Researcher: The surface to be covered on this bacterial antitoxin spans helices, strands and loops, mixing hydrophobic side chains with polar and charged ones. The binder is a nanobody, numbered sequentially rather than by an antibody scheme.

Target: MLRREYKLFKSVENRNALTVLYNREDYKIITTFMITEVTDFYLDVREALESVISGSMEEYAFDGNLLGIEIGKEITEVYFQFEEEILGGPCFIPTNELYKLVLEWKEMEDKMHRGEDIFPVILED

Starting binder: QVQLVESGGGLVQAGGSLRLSCAASGFTDGDLLMAWFRRAPGKEREFVAYITIRGGTTEYTDSVKGRFTISRDHAKNTVSLQMNSLRPEDTAVYYCAKVFSEYGAVRQYWGQGTRVTVSA

In silico complex, binder last:
Amino acid sequence: MLRREYKLFKSVENRNALTVLYNREDYKIITTFMITEVTDFYLDVREALESVISGSMEEYAFDGNLLGIEIGKEITEVYFQFEEEILGGPCFIPTNELYKLVLEWKEMEDKMHRGEDIFPVILED
Amino acid sequence: QVQLVESGGGLVQAGGSLRLSCAASGFTDGDLLMAWFRRAPGKEREFVAYITIRGGTTEYTDSVKGRFTISRDHAKNTVSLQMNSLRPEDTAVYYCAKVFSEYGAVRQYWGQGTRVTVSA
Repeated sequence: MLRREYKLFKSVENRNALTVLYNREDYKIITTFMITEVTDFYLDVREALESVISGSMEEYAFDGNLLGIEIGKEITEVYFQFEEEILGGPCFIPTNELYKLVLEWKEMEDKMHRGEDIFPVILED
Repeated sequence: QVQLVESGGGLVQAGGSLRLSCAASGFTDGDLLMAWFRRAPGKEREFVAYITIRGGTTEYTDSVKGRFTISRDHAKNTVSLQMNSLRPEDTAVYYCAKVFSEYGAVRQYWGQGTRVTVSA
């Protein structure tokens, strides 16, 4: 059972921002991926995942600002592009699971931007 | 308020030197490292160098090793990138970044960038 807690925090730019906390220690890098890469590159990330899930591509690699992913049909590797000993990772996550989490992040981010008063939101499978 | 302000960019001939500076204000408790990235025209942003806040460990991308030196002034909260033996391939906008931990995630904050042009 993957527990996901979406909540707002005040960013270093003094703006409301979205985070997600998982009940898995190895998913801390997935939180970072959502905040840093999916926020900035949602369409690129979604299309990369969909291309492999649909079978259009056997595999696909996407590198963002801080993290990268290597998408396989069943498993995706999420990693920091440098200094993994300090920053952590990698994480090997089922590709379909990552895809669902990316879509869920975007939905929650859109709700935050619309000003919906729902946070924190706790979801479980 | 967190600010990163880059300075020191400009036009220089190949073989020349420039020193970039990045002044940080508004420190956070979760600071991990300061880094330089660059974006050449038509290319993706790439890592150049970092220095850790604790311990002062440095690392460089292969193409700049031996030519660039990252350093940190603890008293002024500044990070510098000394760029020697510049090549036309080093032409890019250089971005200072701070990498820190906040609310269970590793976060990054970017400066606005400073342009470096190396003429043949």

Modeller: All the structures and binding outcomes here are computed predictions, not measurements. Each variant is built on the best design so far, the reference, and compared with it.

Researcher: Would T52W+E102I+Y103F be a stronger or a weaker candidate for binding?

Modeller: Weaker, the prediction suggests. These changes make CDR2 and CDR3 more hydrophobic, but neither the start nor the variant is placed reliably on the target, so contacts offer no explanation.

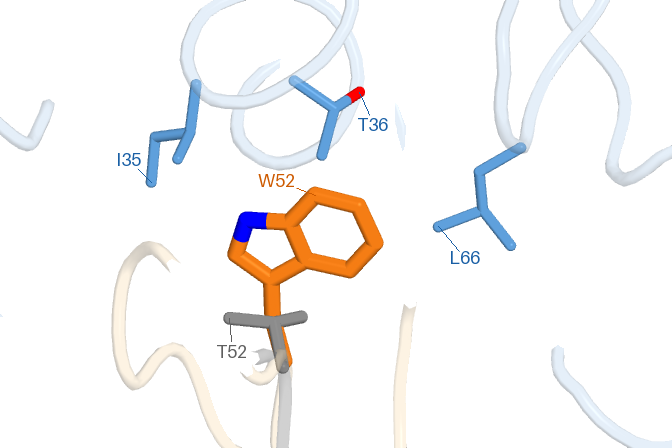
T52W near target I35, T36 and L66, with the old binder overlaid on the new pose (old side chain gray, new orange, target residues blue). Throughout, dashed lines are the polar contacts of just the one model drawn; a bond that most other predictions lack is treated as absent in the text.

Researcher: True or false: E102D+Y109D would favor binding.

Modeller: False; it is predicted to disfavor binding. Shortening one CDR3 acid and replacing a ring with another leaves the placement unresolved. The start remains the reference.

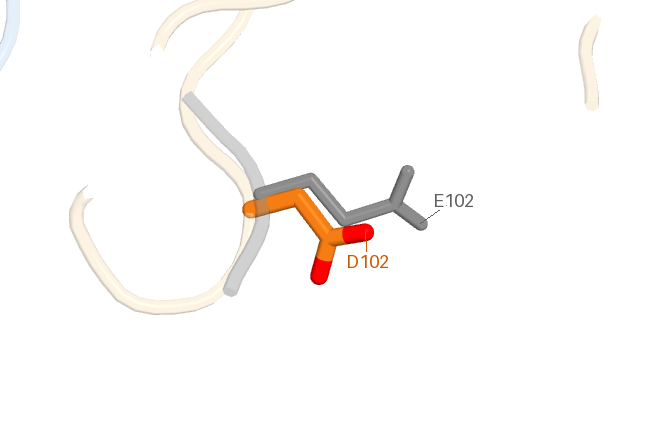
E102D, with the old binder overlaid on the new pose and no target residue close enough to draw.

Researcher: Estimate whether V99I+Y103E+G104D improves, impairs or maintains binding.

Modeller: Likely improves, by prediction, and it becomes the reference. The binder now has a defined pose. In CDR3, E103 forms a salt bridge with target K7 and lies against target F9, D104 pairs with target K28, and I99 grazes target L66 and L87. Matching acids to lysines plausibly anchors the loop, though no single change can take the credit.

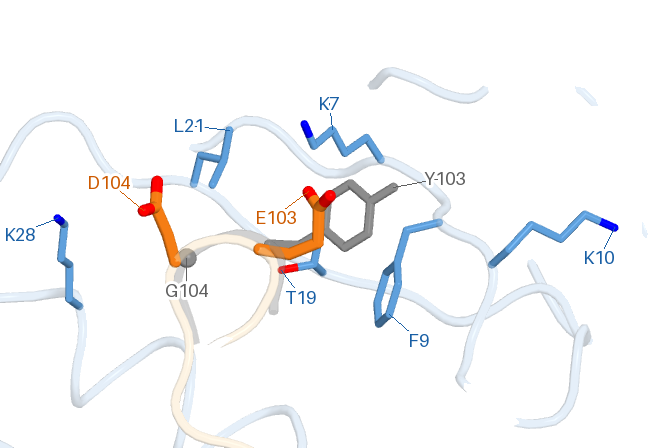
Y103E+G104D with target K7, F9, K10, T19, L21 and K28.

Researcher: If E103Y+R107E went in, would the complex be more or less stable?

Modeller: Far less stable, as modelled. The changes remove the acid paired with target K7 and the CDR3 arginine resting on target F9 and I35, and no reliable pose survives. Either could be responsible.

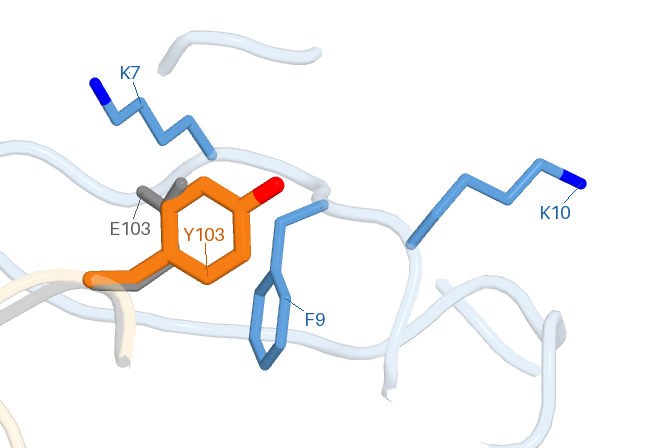
E103Y with target K7, F9 and K10.

Researcher: Does G55S+E103Y+D104G make the binder less effective?

Modeller: Yes, less effective in the prediction, and its placement becomes uncertain. G55 in CDR2 has no lasting target contact, so losing the two acids that pair with target K7 and K28 is the likelier cause.

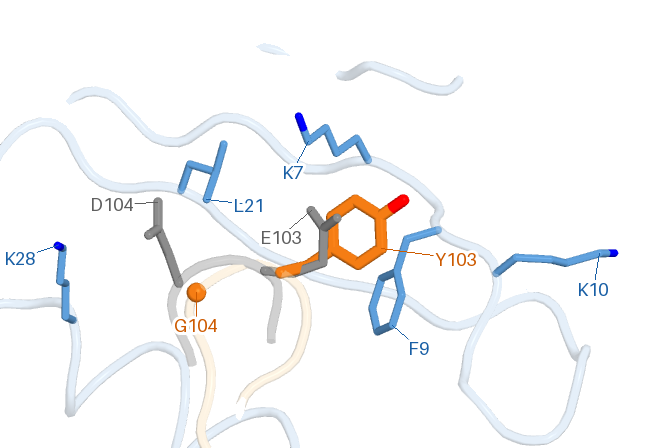
E103Y+D104G with target K7, F9, K10, L21 and K28.

Researcher: Would I53Y+R54K+Q108I be a stronger or a weaker candidate?

Modeller: Far stronger, it seems from the prediction, and this is the new reference. CDR2 positions 53 and 54 make no consistent target contact before or after. In CDR3, I108 meets target L66 as the glutamine does, and a hydrophobic side chain may suit that leucine better, though the change is not isolated. Elsewhere, binder S101 and the E102 backbone gain hydrogen bonds to target K28, and D104 gains one to target T19, while E103 leaves target K7 and F9.

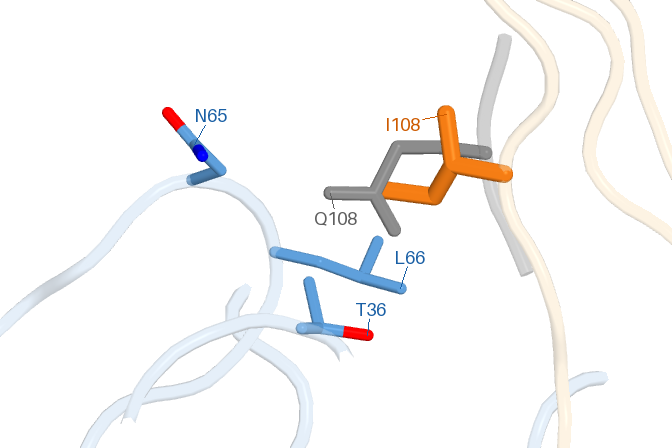
Q108I with target T36, N65 and L66.

Researcher: True or false: V106I would favor binding.

Modeller: False; predicted binding is about the same, so valine stays. Both residues touch target F80 and hydrogen-bond to target T32 through the CDR3 backbone, which an extra methyl group need not disturb.

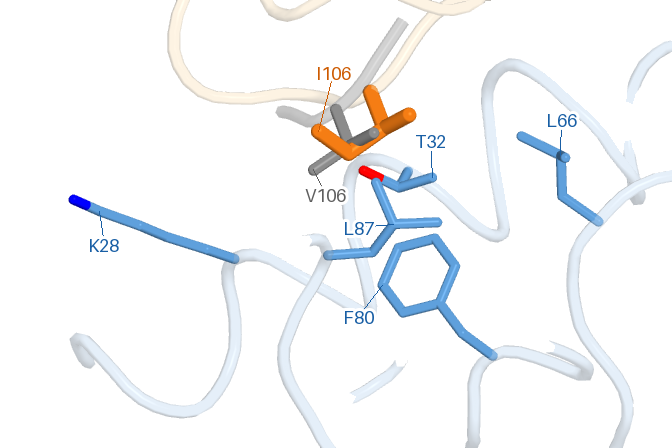
V106I with target K28, T32, L66, F80 and L87.

Researcher: Estimate whether A105E improves, impairs or maintains binding.

Modeller: Likely impairs, with a large predicted loss. This CDR3 alanine nestles against target helix residues T31 and T32. Glutamate keeps the T31 contact and hydrogen-bonds to target T19, but loses T32, while its binder neighbors lose their hydrogen bonds to target K28 and T19. The spot probably accommodates a long, charged side chain poorly.

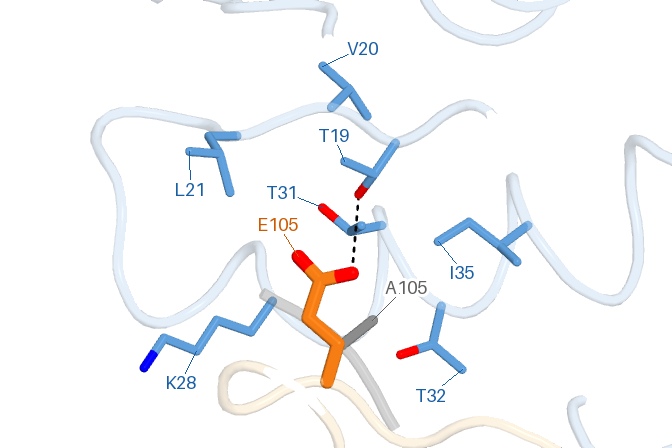
A105E with target T19, V20, L21, K28, T31, T32 and I35.

Researcher: With L33Y+Y50M+T52R, would the complex be more or less stable?

Modeller: About equally stable, as computed, so the reference stands. In CDR1, position 33 trades target F82 for L87 and a hydrogen bond to target E83. In CDR2, M50 keeps the tyrosine's packing but loses its hydrogen bond to E83, while position 52 swaps contact with target I86 for a salt bridge to E83. Binder E59 also ends up near that acid, so gains and costs may cancel.

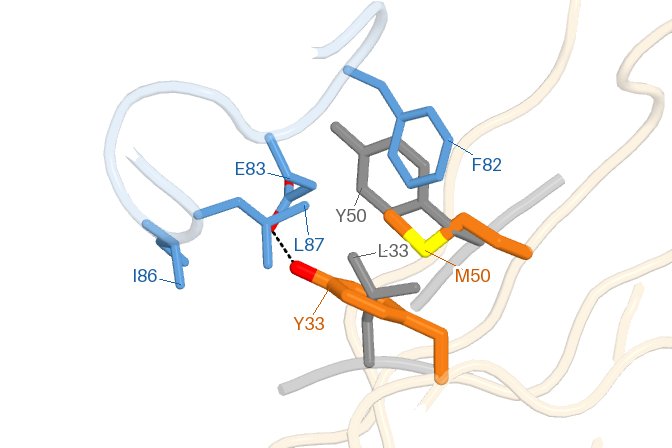
L33Y+Y50M with target F82, E83, I86 and L87.

Researcher: Does Y109H make the binder less effective?

Modeller: No; it is predicted to be equally effective, and tyrosine stays. This CDR3 position exchanges packing against target V12 for contact and a hydrogen bond with target E13, apparently an even trade.

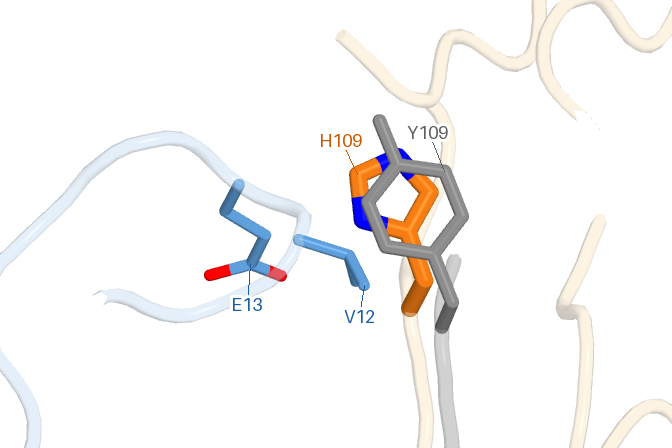
Y109H with target V12 and E13.

Researcher: Would Y50W be a stronger or a weaker candidate?

Modeller: Neither; it seems equivalent in the prediction and is not kept. Tryptophan preserves the packing against target F82 and E83 and the hydrogen bond to E83. It also reaches target I86, but binder E59 comes near E83, and repulsion may offset the gain.

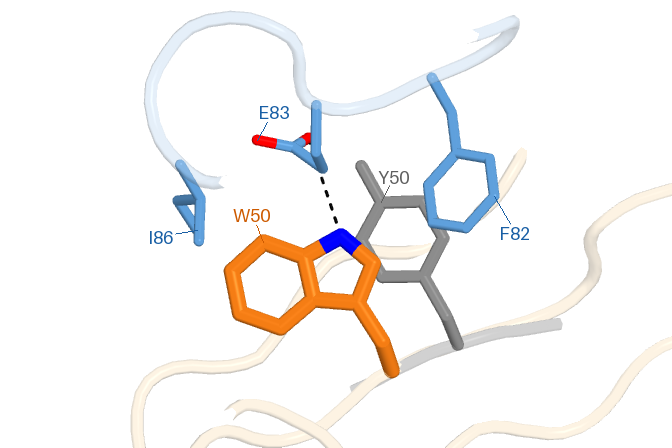
Y50W with target F82, E83 and I86.

Researcher: True or false: I99Y+D104I+A105E would favor binding.

Modeller: False; it is expected to disfavor binding heavily. In the reference, I99 touches target F82, D104 meets target T19 and L21, and A105 sits against target T31 and T32. The variant has no dependable pose. A105E is damaging alone, so the other changes' share is unclear.

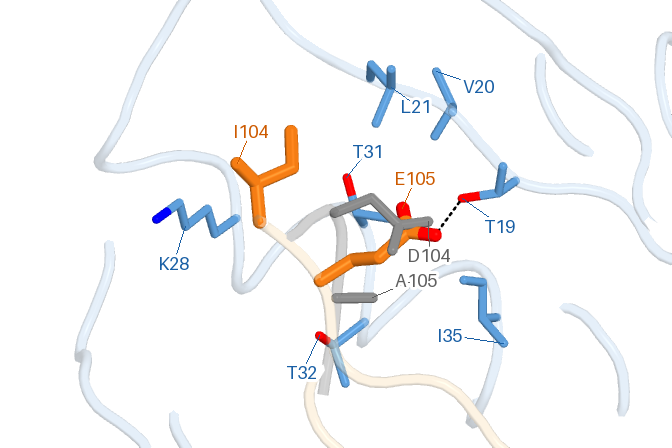
A105E+D104I with target T19, V20, L21, K28, T31, T32 and I35.

Researcher: Estimate whether G30N improves, impairs or maintains binding.

Modeller: Likely improves, according to the prediction, and it joins the reference. Neither residue at this CDR1 position holds a target contact, so contacts don't explain the gain. Replacing a flexible glycine might steady the loop, but that is conjecture.

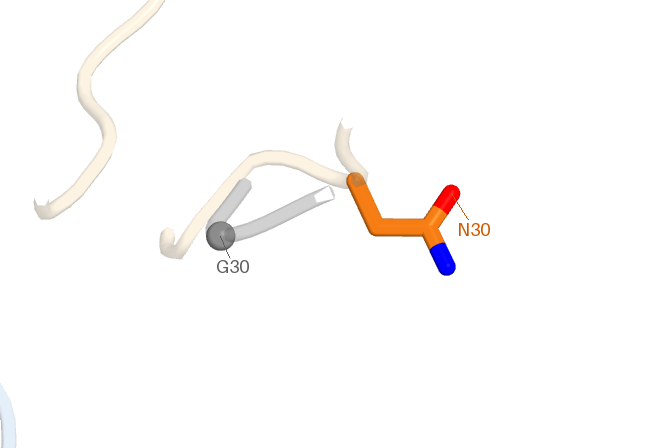
G30N, with the old binder overlaid on the new pose and no target residue close enough to draw.

Researcher: If I99V+E103Y+D104G went in, would the complex be more or less stable?

Modeller: Far less stable, as modelled. These changes restore the starting residues. V99 rests on target L66 and Y103 on target F9, replacing glancing contacts, but G104 loses the aspartate's hydrogen bond to target T19. Binder S101 and E102 also release target K28. The added packing apparently cannot make up for the lost acids and hydrogen bonds.

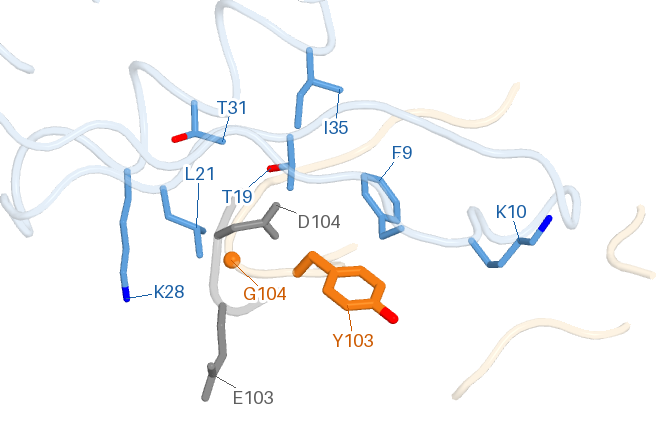
D104G+E103Y with target F9, K10, T19, L21, K28, T31 and I35.

Researcher: Does E102Y+R107Q make the binder less effective?

Modeller: No, more effective by prediction, and both changes are kept. Where E102 offers a backbone hydrogen bond to target K28, Y102 spreads over target F9, S11 and V12 and hydrogen-bonds to the backbone of target K10. Q107 only brushes target F9, I35 and T36, whereas the arginine leans on F9. The ring's broad contact may drive the gain, but the two changes are not separated.

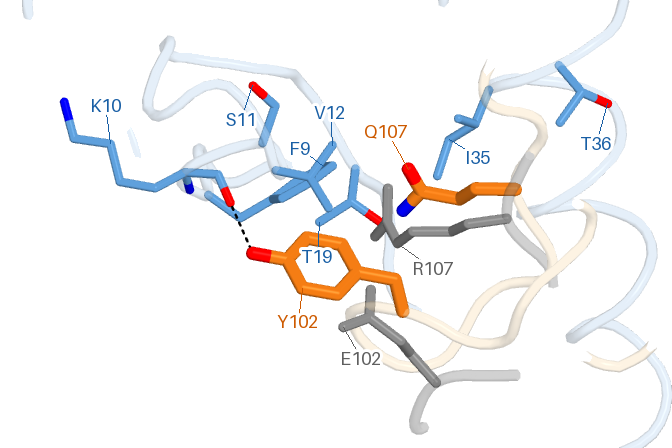
E102Y+R107Q with target F9, K10, S11, V12, T19, I35 and T36.

Researcher: Which design is best overall?

Modeller: The one carrying G30N+I53Y+R54K+V99I+E102Y+Y103E+G104D+R107Q+Q108I. It is predicted to bind far better than the start, with a confidently modelled interface.

Final binder: QVQLVESGGGLVQAGGSLRLSCAASGFTDNDLLMAWFRRAPGKEREFVAYITYKGGTTEYTDSVKGRFTISRDHAKNTVSLQMNSLRPEDTAVYYCAKIFSYEDAVQIYWGQGTRVTVSA

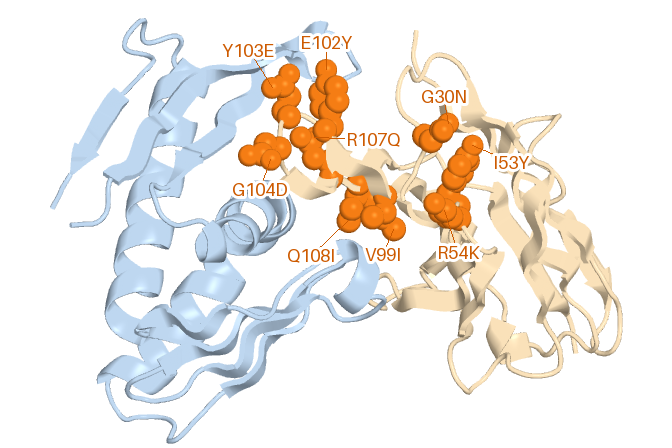
The final complex, with the target pale blue, the binder pale orange and side chains that differ from the start as orange spheres.

Researcher: What does this target want from a binder?

Modeller: The predictions favor an interface carried mainly by CDR3: an aromatic at 102 over target F9 to V12, acids at 103 and 104, the latter pairing with target K28, and hydrophobic residues at 99 and 108 against target L66. These preferences all come from combined changes. Single changes support a small alanine at 105, valine or isoleucine at 106 beside target F80, tyrosine or histidine at 109, and asparagine at 30.

Binder L32, L33, Y50 and T52 cover target F82, E83, I86 and L87, where the alternatives tried bring no predicted gain. The predictions argue against glutamate at 105, and against giving up the acids at 103 and 104, since every variant that removes either fares worse.